# Mutations in a nanobody designed against ribosome-binding factor A

The target was ribosome-binding factor A from Candidatus Jorgensenbacteria.

Target sequence: MRSHHNEKLASVIEHELNLILVRDFNFGGAIVTILDATVSKDNLKARVRLGIIPYIKEVEAFMEIKKREREIRHKILKNTRLRAVPKLFFEIVQEQKTETA

Starting nanobody (both chains numbered sequentially): QVQLQESGGGLVQAGGSLRLSCTTSGLSGRRYILSWFRQAPGEEREFVGAISSTSDYTDYADSVKGRFTISRDNAKNTFYLQMNSLKTEDTAVYYCAAYLLYPRSAGDPNEYWGQGTQVTVSS

Modelled complex:
């Protein structure tokens, strides 16, 4: 029950966030991909894992998202039927060199 | 662990200048962004500016562009907010923050805040 609700909430956030990033952001040639979103058990926090290409654009793209974080949250509230949006925590998934191990 | 400590706040007349400092620890070897935010009483926290760990990227809120400058002194593990041409609407508690781009483990915090320092601009 609770995990199913959290999965639905995460799916709504991920979908709307993807639309927001595509429509309302200019990442200066960087490709920003939402890899997943998960919501904490208490529905207060959401972790959003990003892929950003190329590496040299990661800081710029990340900051663009962080400086407009409140705008993003307001747009999710406006464009969905959610009554509240969790605090969003963005992180970048670093490229792994697993083949050398 | 990451720690941030602001200093340099105070009372200043409009048109004056003030320099805030944020001393950092625990960031060595990490990829991160340092940022200043501010919050006036009864208002929501707002972005002021940011600098990357390599200092090759800076950004500022439109409301402070041309008046505020962020800089770093890597030898002192300190970054600064130089505030010139201060206005009464700049009155706020100013916070420094650090964002780690790559968290160490899933669920570890990647966002850290200082305690804040008060800036009061009188007319």
């Amino acid at each position: 029950m609770r995990s199913h609700h959290n999965e639905k909430l995460a799916s709504v956030i991920e979908h709307e966030l993807n639309l927001i990033l595509v429509r309302d952001f200019n990442f200066g040639g960087a490709i920003v991909t939402i890899l997943d979103a998960t919501v904490s058990k208490d529905n207060l926090k959401a972790r959003v894992r990003l892929g950003i290409i190329p590496y040299i654009k990661e800081v710029e793209a990340f900051m663009e998202i962080k400086k407009r974080e409140r705008e993003i949250r307001h747009k999710i509230l406006k464009n969905t039927r959610l009554r509240a949006v969790p605090k969003l925590f963005f992180e970048i998934v670093q490229e792994q060199k697993t083949e050398t191990a | 662990q990451v720690q941030l400590q602001e200093s340099g706040g105070g009372l200043v007349q409009a048109g004056g200048s003030l320099r805030l400092s944020c001393t950092t620890s625990g960031l060595s070897g990490r990829r991160y962004i340092l940022s200043w935010f501010r919050q006036a009483p009864g208002e929501e926290r707002e972005f002021v500016g940011a600098i990357s760990s390599t200092s090759d990227y800076t950004d500022y809120a439109d409301s402070v562009k041309g008046r505020f400058t962020i800089s770093r002194d890597n030898a002192k593990n300190t970054f600064y907010l130089q505030m010139n041409s201060l206005k009464t609407e700049d009155t706020a508690v100013y916070y420094c923050a650090a964002y780690l781009l790559y968290p160490r483990s899933a669920g570890d915090p990647n966002e850290y805040w200082g305690q804040g320092t008060q800036v009061t601009v009188s007319s």

All structures and mutational effects described here were computed, and none was measured experimentally.

## 1. S55T

The CDR2 mutation S55T was predicted to bind better than the starting design. Neither serine nor threonine made steady contact with the target, so the benefit was presumably indirect. The backbone of binder Y60 gained a hydrogen bond to target K67, which also came near the like-charged binder K65, while binder I33, S52 and Y57 stopped packing against target V59. This candidate became the reference.

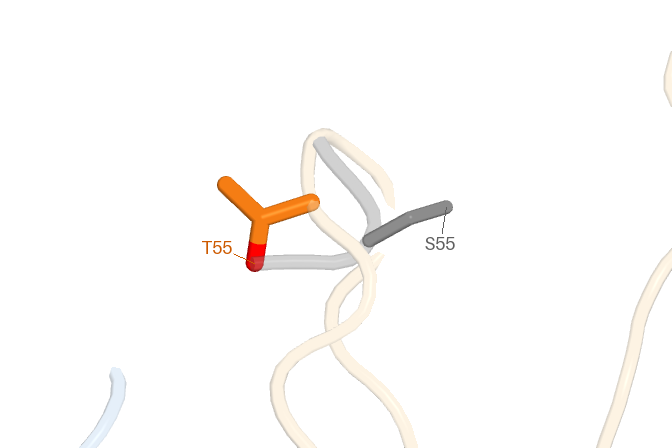
S55T, with the old side chain in gray and the new in orange; target residues, otherwise blue, are too distant to be drawn. The close-ups each come from a single predicted structure, whose polar contacts are dashed; the text goes by what most predictions agree on, which may be fewer bonds.

## 2. A106P

With A106P in CDR3, computed binding went down. Alanine had only grazed target R47, and proline made no lasting contact. So small a change explained little, although proline may have constrained the loop unfavorably.

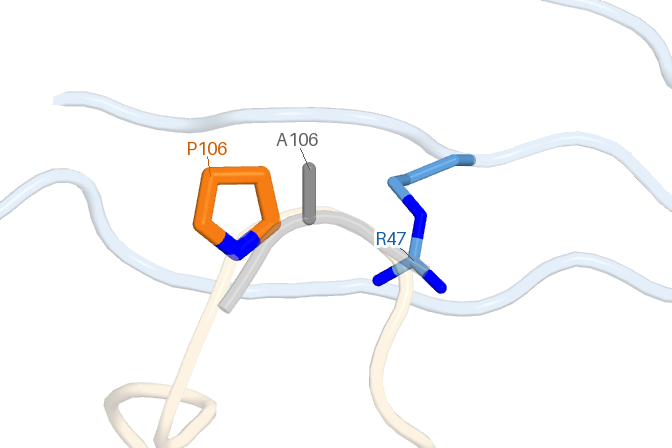
A106P beside target R47.

## 3. N110Y

The CDR3 candidate N110Y underperformed the reference by a wide margin in silico. Asparagine had hydrogen-bonded to the backbone of target F90, in a strand. Tyrosine instead hydrogen-bonded to target R47 and E91 and packed against both and F89. Binder E44, F47 and A50 meanwhile lost packing on the target's helical surface, suggesting that the larger ring displaced the nanobody.

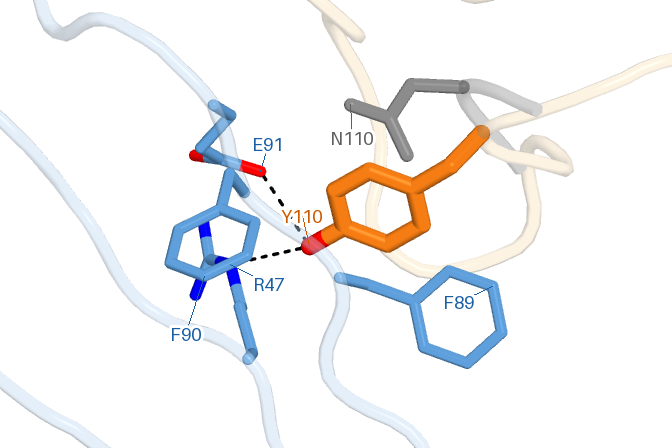
N110Y with target R47, F89, F90 and E91.

## 4. R31Y

R31Y, in CDR1, left computed binding essentially unchanged. Arginine had formed a salt bridge with target E58 and had both packed against and hydrogen-bonded to target Y55. Tyrosine kept no steady contact, which implied that those interactions contributed little net benefit. The reference retained R31.

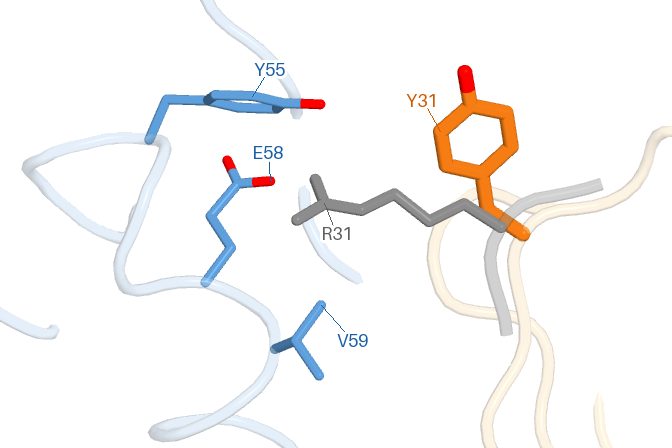
R31Y with target Y55, E58 and V59.

## 5. Y57R

The CDR2 mutation Y57R was predicted to bind much worse. Tyrosine had lain against E60 and M63 on a target helix, whereas arginine formed a salt bridge with target E64. Binder S52 and T55 gained hydrogen bonds to target E60, but binder Y60 lost its bond to target K67. The new polar contacts apparently could not replace the aromatic packing.

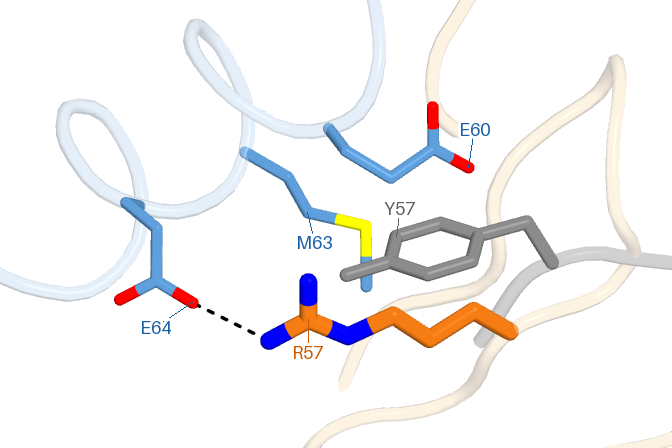
Y57R with target E60, M63 and E64.

## 6. E111D

Computed binding fell sharply with E111D in CDR3. Glutamate had formed salt bridges with target K66 and K87 and packed on target F89, despite lying near the like-charged target E69. Aspartate merely brushed F89. It kept the charge but, being one methylene shorter, probably could not reach the lysines.

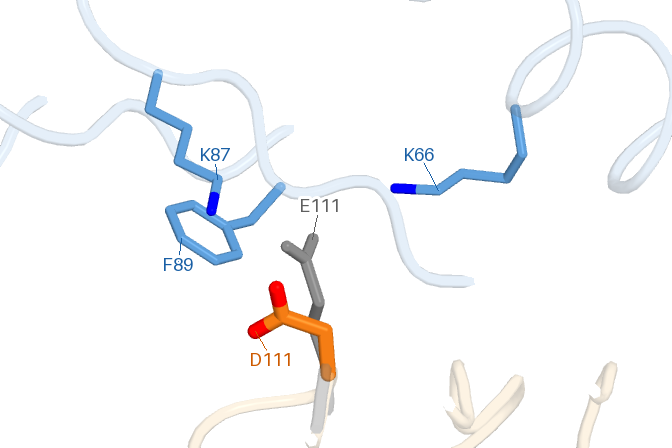
E111D with target K66, K87 and F89.

## 7. R31L

The CDR1 candidate R31L performed about as well as the reference in silico. Leucine gave up arginine's contacts with target Y55 and E58 and packed against target V59 instead. Together with R31Y, this suggested a tolerant position that did not need a charge. The reference was unchanged.

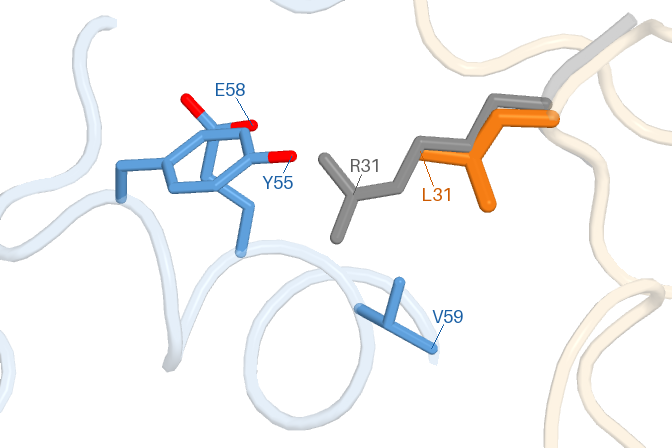
R31L with target Y55, E58 and V59.

## 8. L101G

L101G, in CDR3, was predicted to bind far worse. Leucine had packed against target V59, F62 and I92, between helix and strand, while its backbone hydrogen-bonded to that of I92. The glycine candidate could not be placed reliably on the target. Removing the side chain probably emptied a hydrophobic site and loosened the loop.

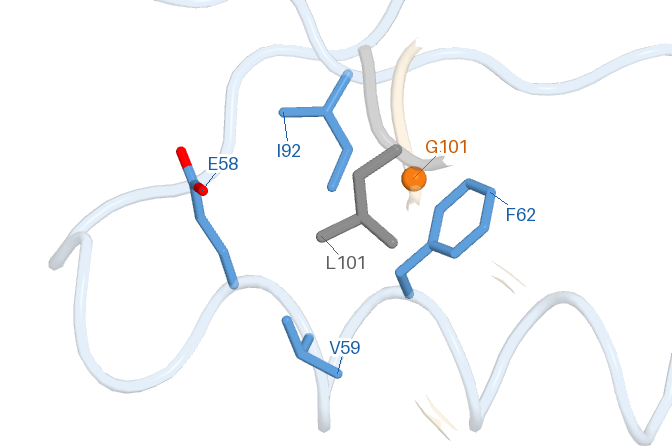
L101G with target E58, V59, F62 and I92.

## 9. S52L

S52L in CDR2 lowered computed binding substantially. Serine had made only glancing contact with target V59 and M63, and with leucine the modelled binding arrangement became uncertain. Although these neighbors were hydrophobic, there may have been no room for a larger side chain.

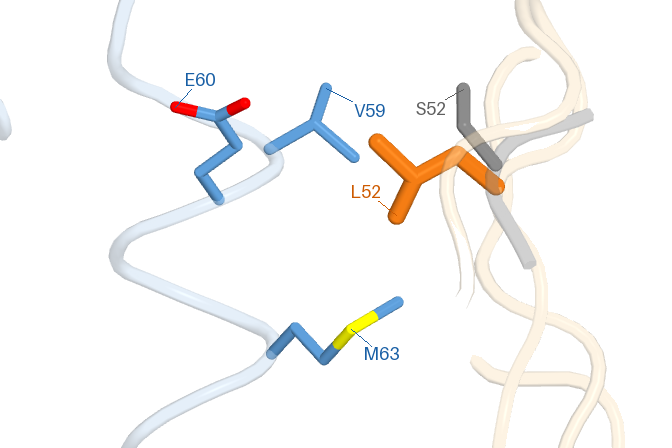
S52L with target V59, E60 and M63.

## 10. Y102I

The CDR3 mutation Y102I strongly underperformed in silico. Tyrosine had hydrogen-bonded to target E58 and packed against target I92 and Q94; isoleucine kept only a faint contact with I92. Binder R31 gained a hydrogen bond to target Q94, but those from binder Y60 and N110 to the target were lost. The site appeared to need the ring's reach, its hydroxyl, or both.

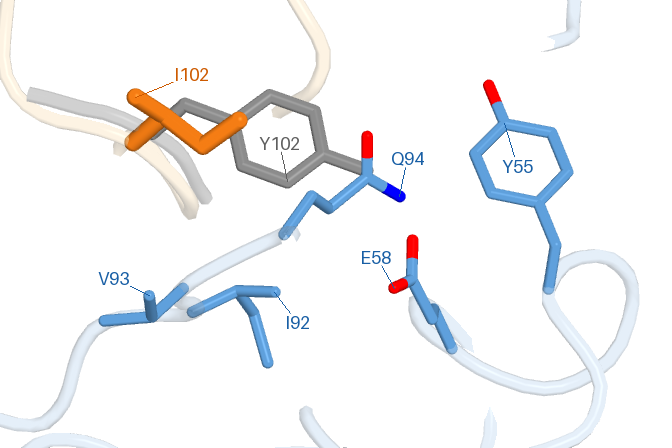
Y102I with target Y55, E58, I92, V93 and Q94.

## 11. S52D

Computed binding dropped steeply with S52D in CDR2. Aspartate packed against target V59, which serine had only skimmed, and binder I33 regained contact there. Binder R31 lost its packing on target Y55 and its salt bridge to target E58. Since leucine had also fared poorly, size was a plausible common cause, perhaps compounded here by a charge against a nonpolar surface.

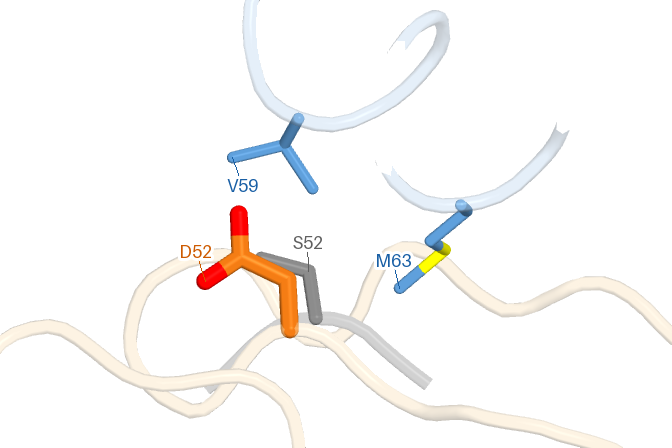
S52D with target V59 and M63.

## 12. P103Y

The CDR3 candidate P103Y was predicted to bind much worse than the reference. Proline had packed on target E91, and tyrosine kept that contact while also reaching target R47. The contacts did not account for the decline; proline may have held the neighboring binder residues L101 and Y102 in position.

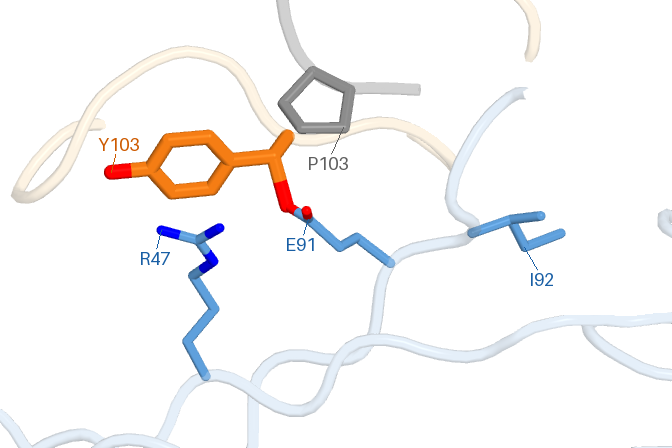
P103Y with target R47, E91 and I92.

## 13. T58S

With T58S in CDR2, computed binding went down considerably. Both residues lay only marginally against target M63. Binder S52 gained packing on target V59, while binder Y60 and K65 drew away from target K67, breaking the Y60 hydrogen bond. This largely undid contact changes seen with S55T, so threonine's methyl group may have helped to position CDR2.

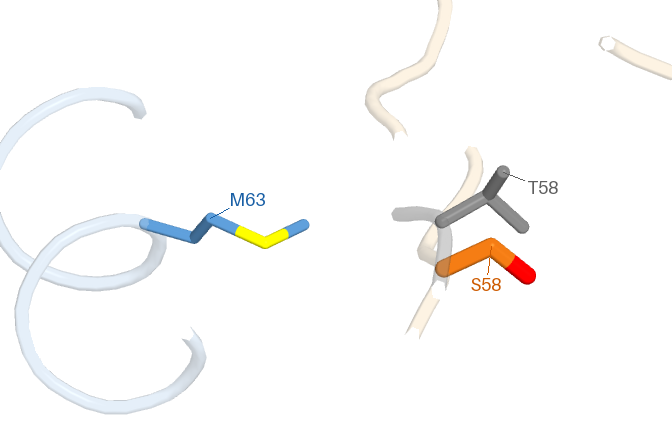
T58S beside target M63.

## 14. Y99F

Y99F, in CDR3, outperformed the reference in silico. Tyrosine had packed against target K66, whereas phenylalanine packed against both K66 and target F62. Framework residue E44 of the binder also gained a salt bridge with target R73. Removing a hydroxyl that made no hydrogen bond to the target plausibly let the ring settle on this nonpolar patch. The candidate, carrying S55T and Y99F, became the reference.

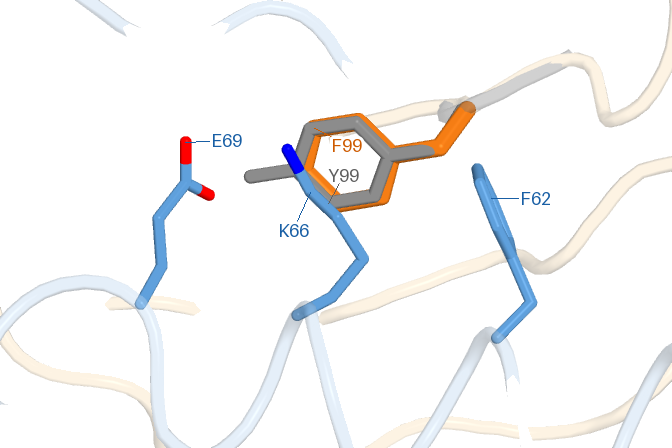
Y99F with target F62, K66 and E69.

## 15. E111Y

The CDR3 mutation E111Y was predicted to bind far worse. Tyrosine packed on target K66 and F89 and hydrogen-bonded to the backbone of target F90, but glutamate's salt bridges to target K66 and K87 were gone. Binder E44 and Y60 also lost their bonds to target R73 and K67, respectively. As with aspartate, losing the lysine pairing was the likely cost.

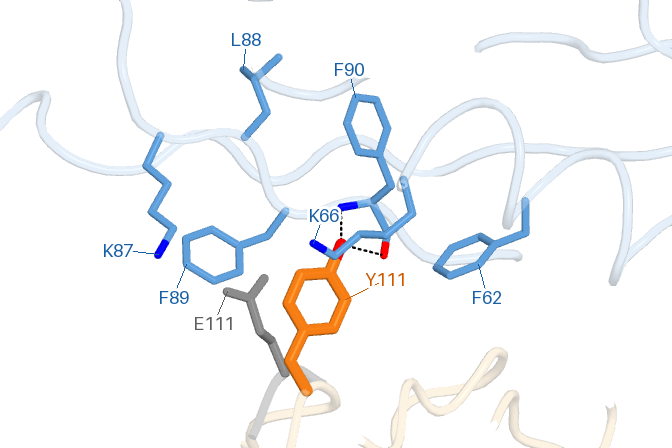
E111Y with target F62, K66, K87, F89 and F90.

## 16. I33Y

I33Y in CDR1 brought a large fall in computed binding. Tyrosine packed against the same target residues as isoleucine: F62, M63 and K66. In the binder framework, however, E44 lost contacts with target R70 and R73, and F47 no longer packed on target K67. The bulkier ring may have pried the framework away from the helix.

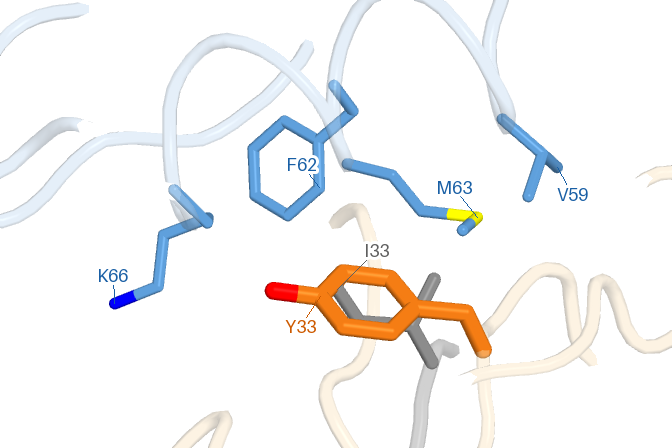
I33Y with target V59, F62, M63 and K66.

## 17. I51L

The CDR2 candidate I51L underperformed in silico. Isoleucine had scarcely reached target M63, and leucine made no stable contact. Binder F47 and S52 gained packing on target M63 and V59, respectively, but binder D59 and Y60 lost contacts with target K67, and binder E44 lost its salt bridge to target R73. The altered branching probably acted indirectly, by shifting CDR2.

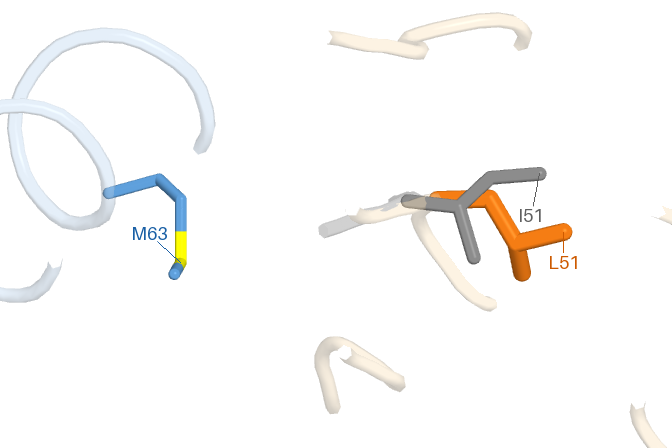
I51L beside target M63.

## 18. E111M

E111M, in CDR3, was predicted to bind much worse. Glutamate had paired with target K66 and K87 and rested on target F89, whereas methionine yielded no dependable model of the complex. Methionine offered similar length without charge, and aspartate had offered charge without length, so the position appeared to need both.

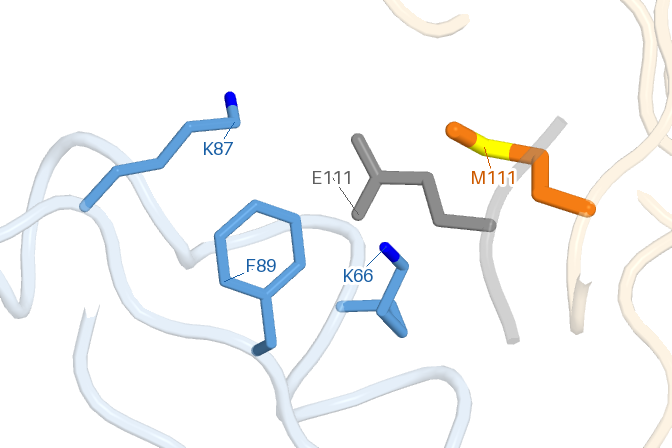
E111M with target K66, K87 and F89.

## Final design and target preferences

The best design carried S55T and Y99F. It was predicted to bind far better than the starting nanobody, and its interface was modelled with confidence.

Final sequence: QVQLQESGGGLVQAGGSLRLSCTTSGLSGRRYILSWFRQAPGEEREFVGAISSTTDYTDYADSVKGRFTISRDNAKNTFYLQMNSLKTEDTAVYYCAAFLLYPRSAGDPNEYWGQGTQVTVSS

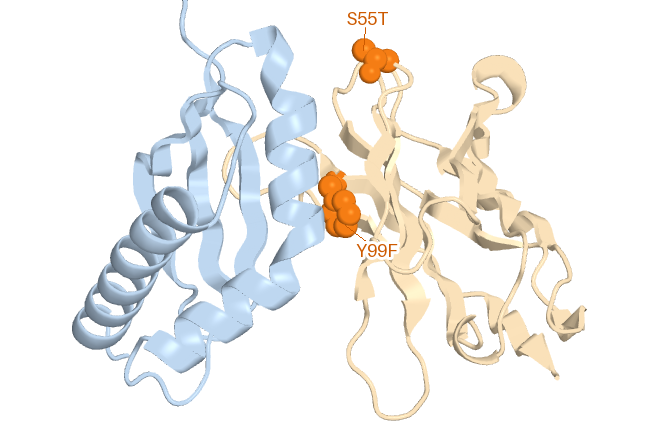
The final complex, with the target in pale blue, the binder in pale orange and the mutated side chains as orange spheres.

The predictions favored closely fitted hydrophobic residues on the target's helical surface around V59, F62, M63 and K66: isoleucine at binder position 33, tyrosine at 57, phenylalanine at 99 and leucine at 101. Along the target's F89–I92 strand, they favored backbone hydrogen bonds from binder L101 and N110, with proline at 103 and a tyrosine at 102 reaching target E58. Target K66 and K87 were best matched by glutamate at binder position 111. In CDR2, threonines at 55 and 58 and isoleucine at 51 were preferred, apparently for indirect reasons, while CDR1 position 31 tolerated both substitutions tried.

The predictions disfavored larger side chains at binder positions 33, 52, 103 and 110, proline at 106, and shortening or neutralizing E111. New contacts gave no computed benefit when they came at the expense of established packing or of the binder's hold on target K67, R70 and R73.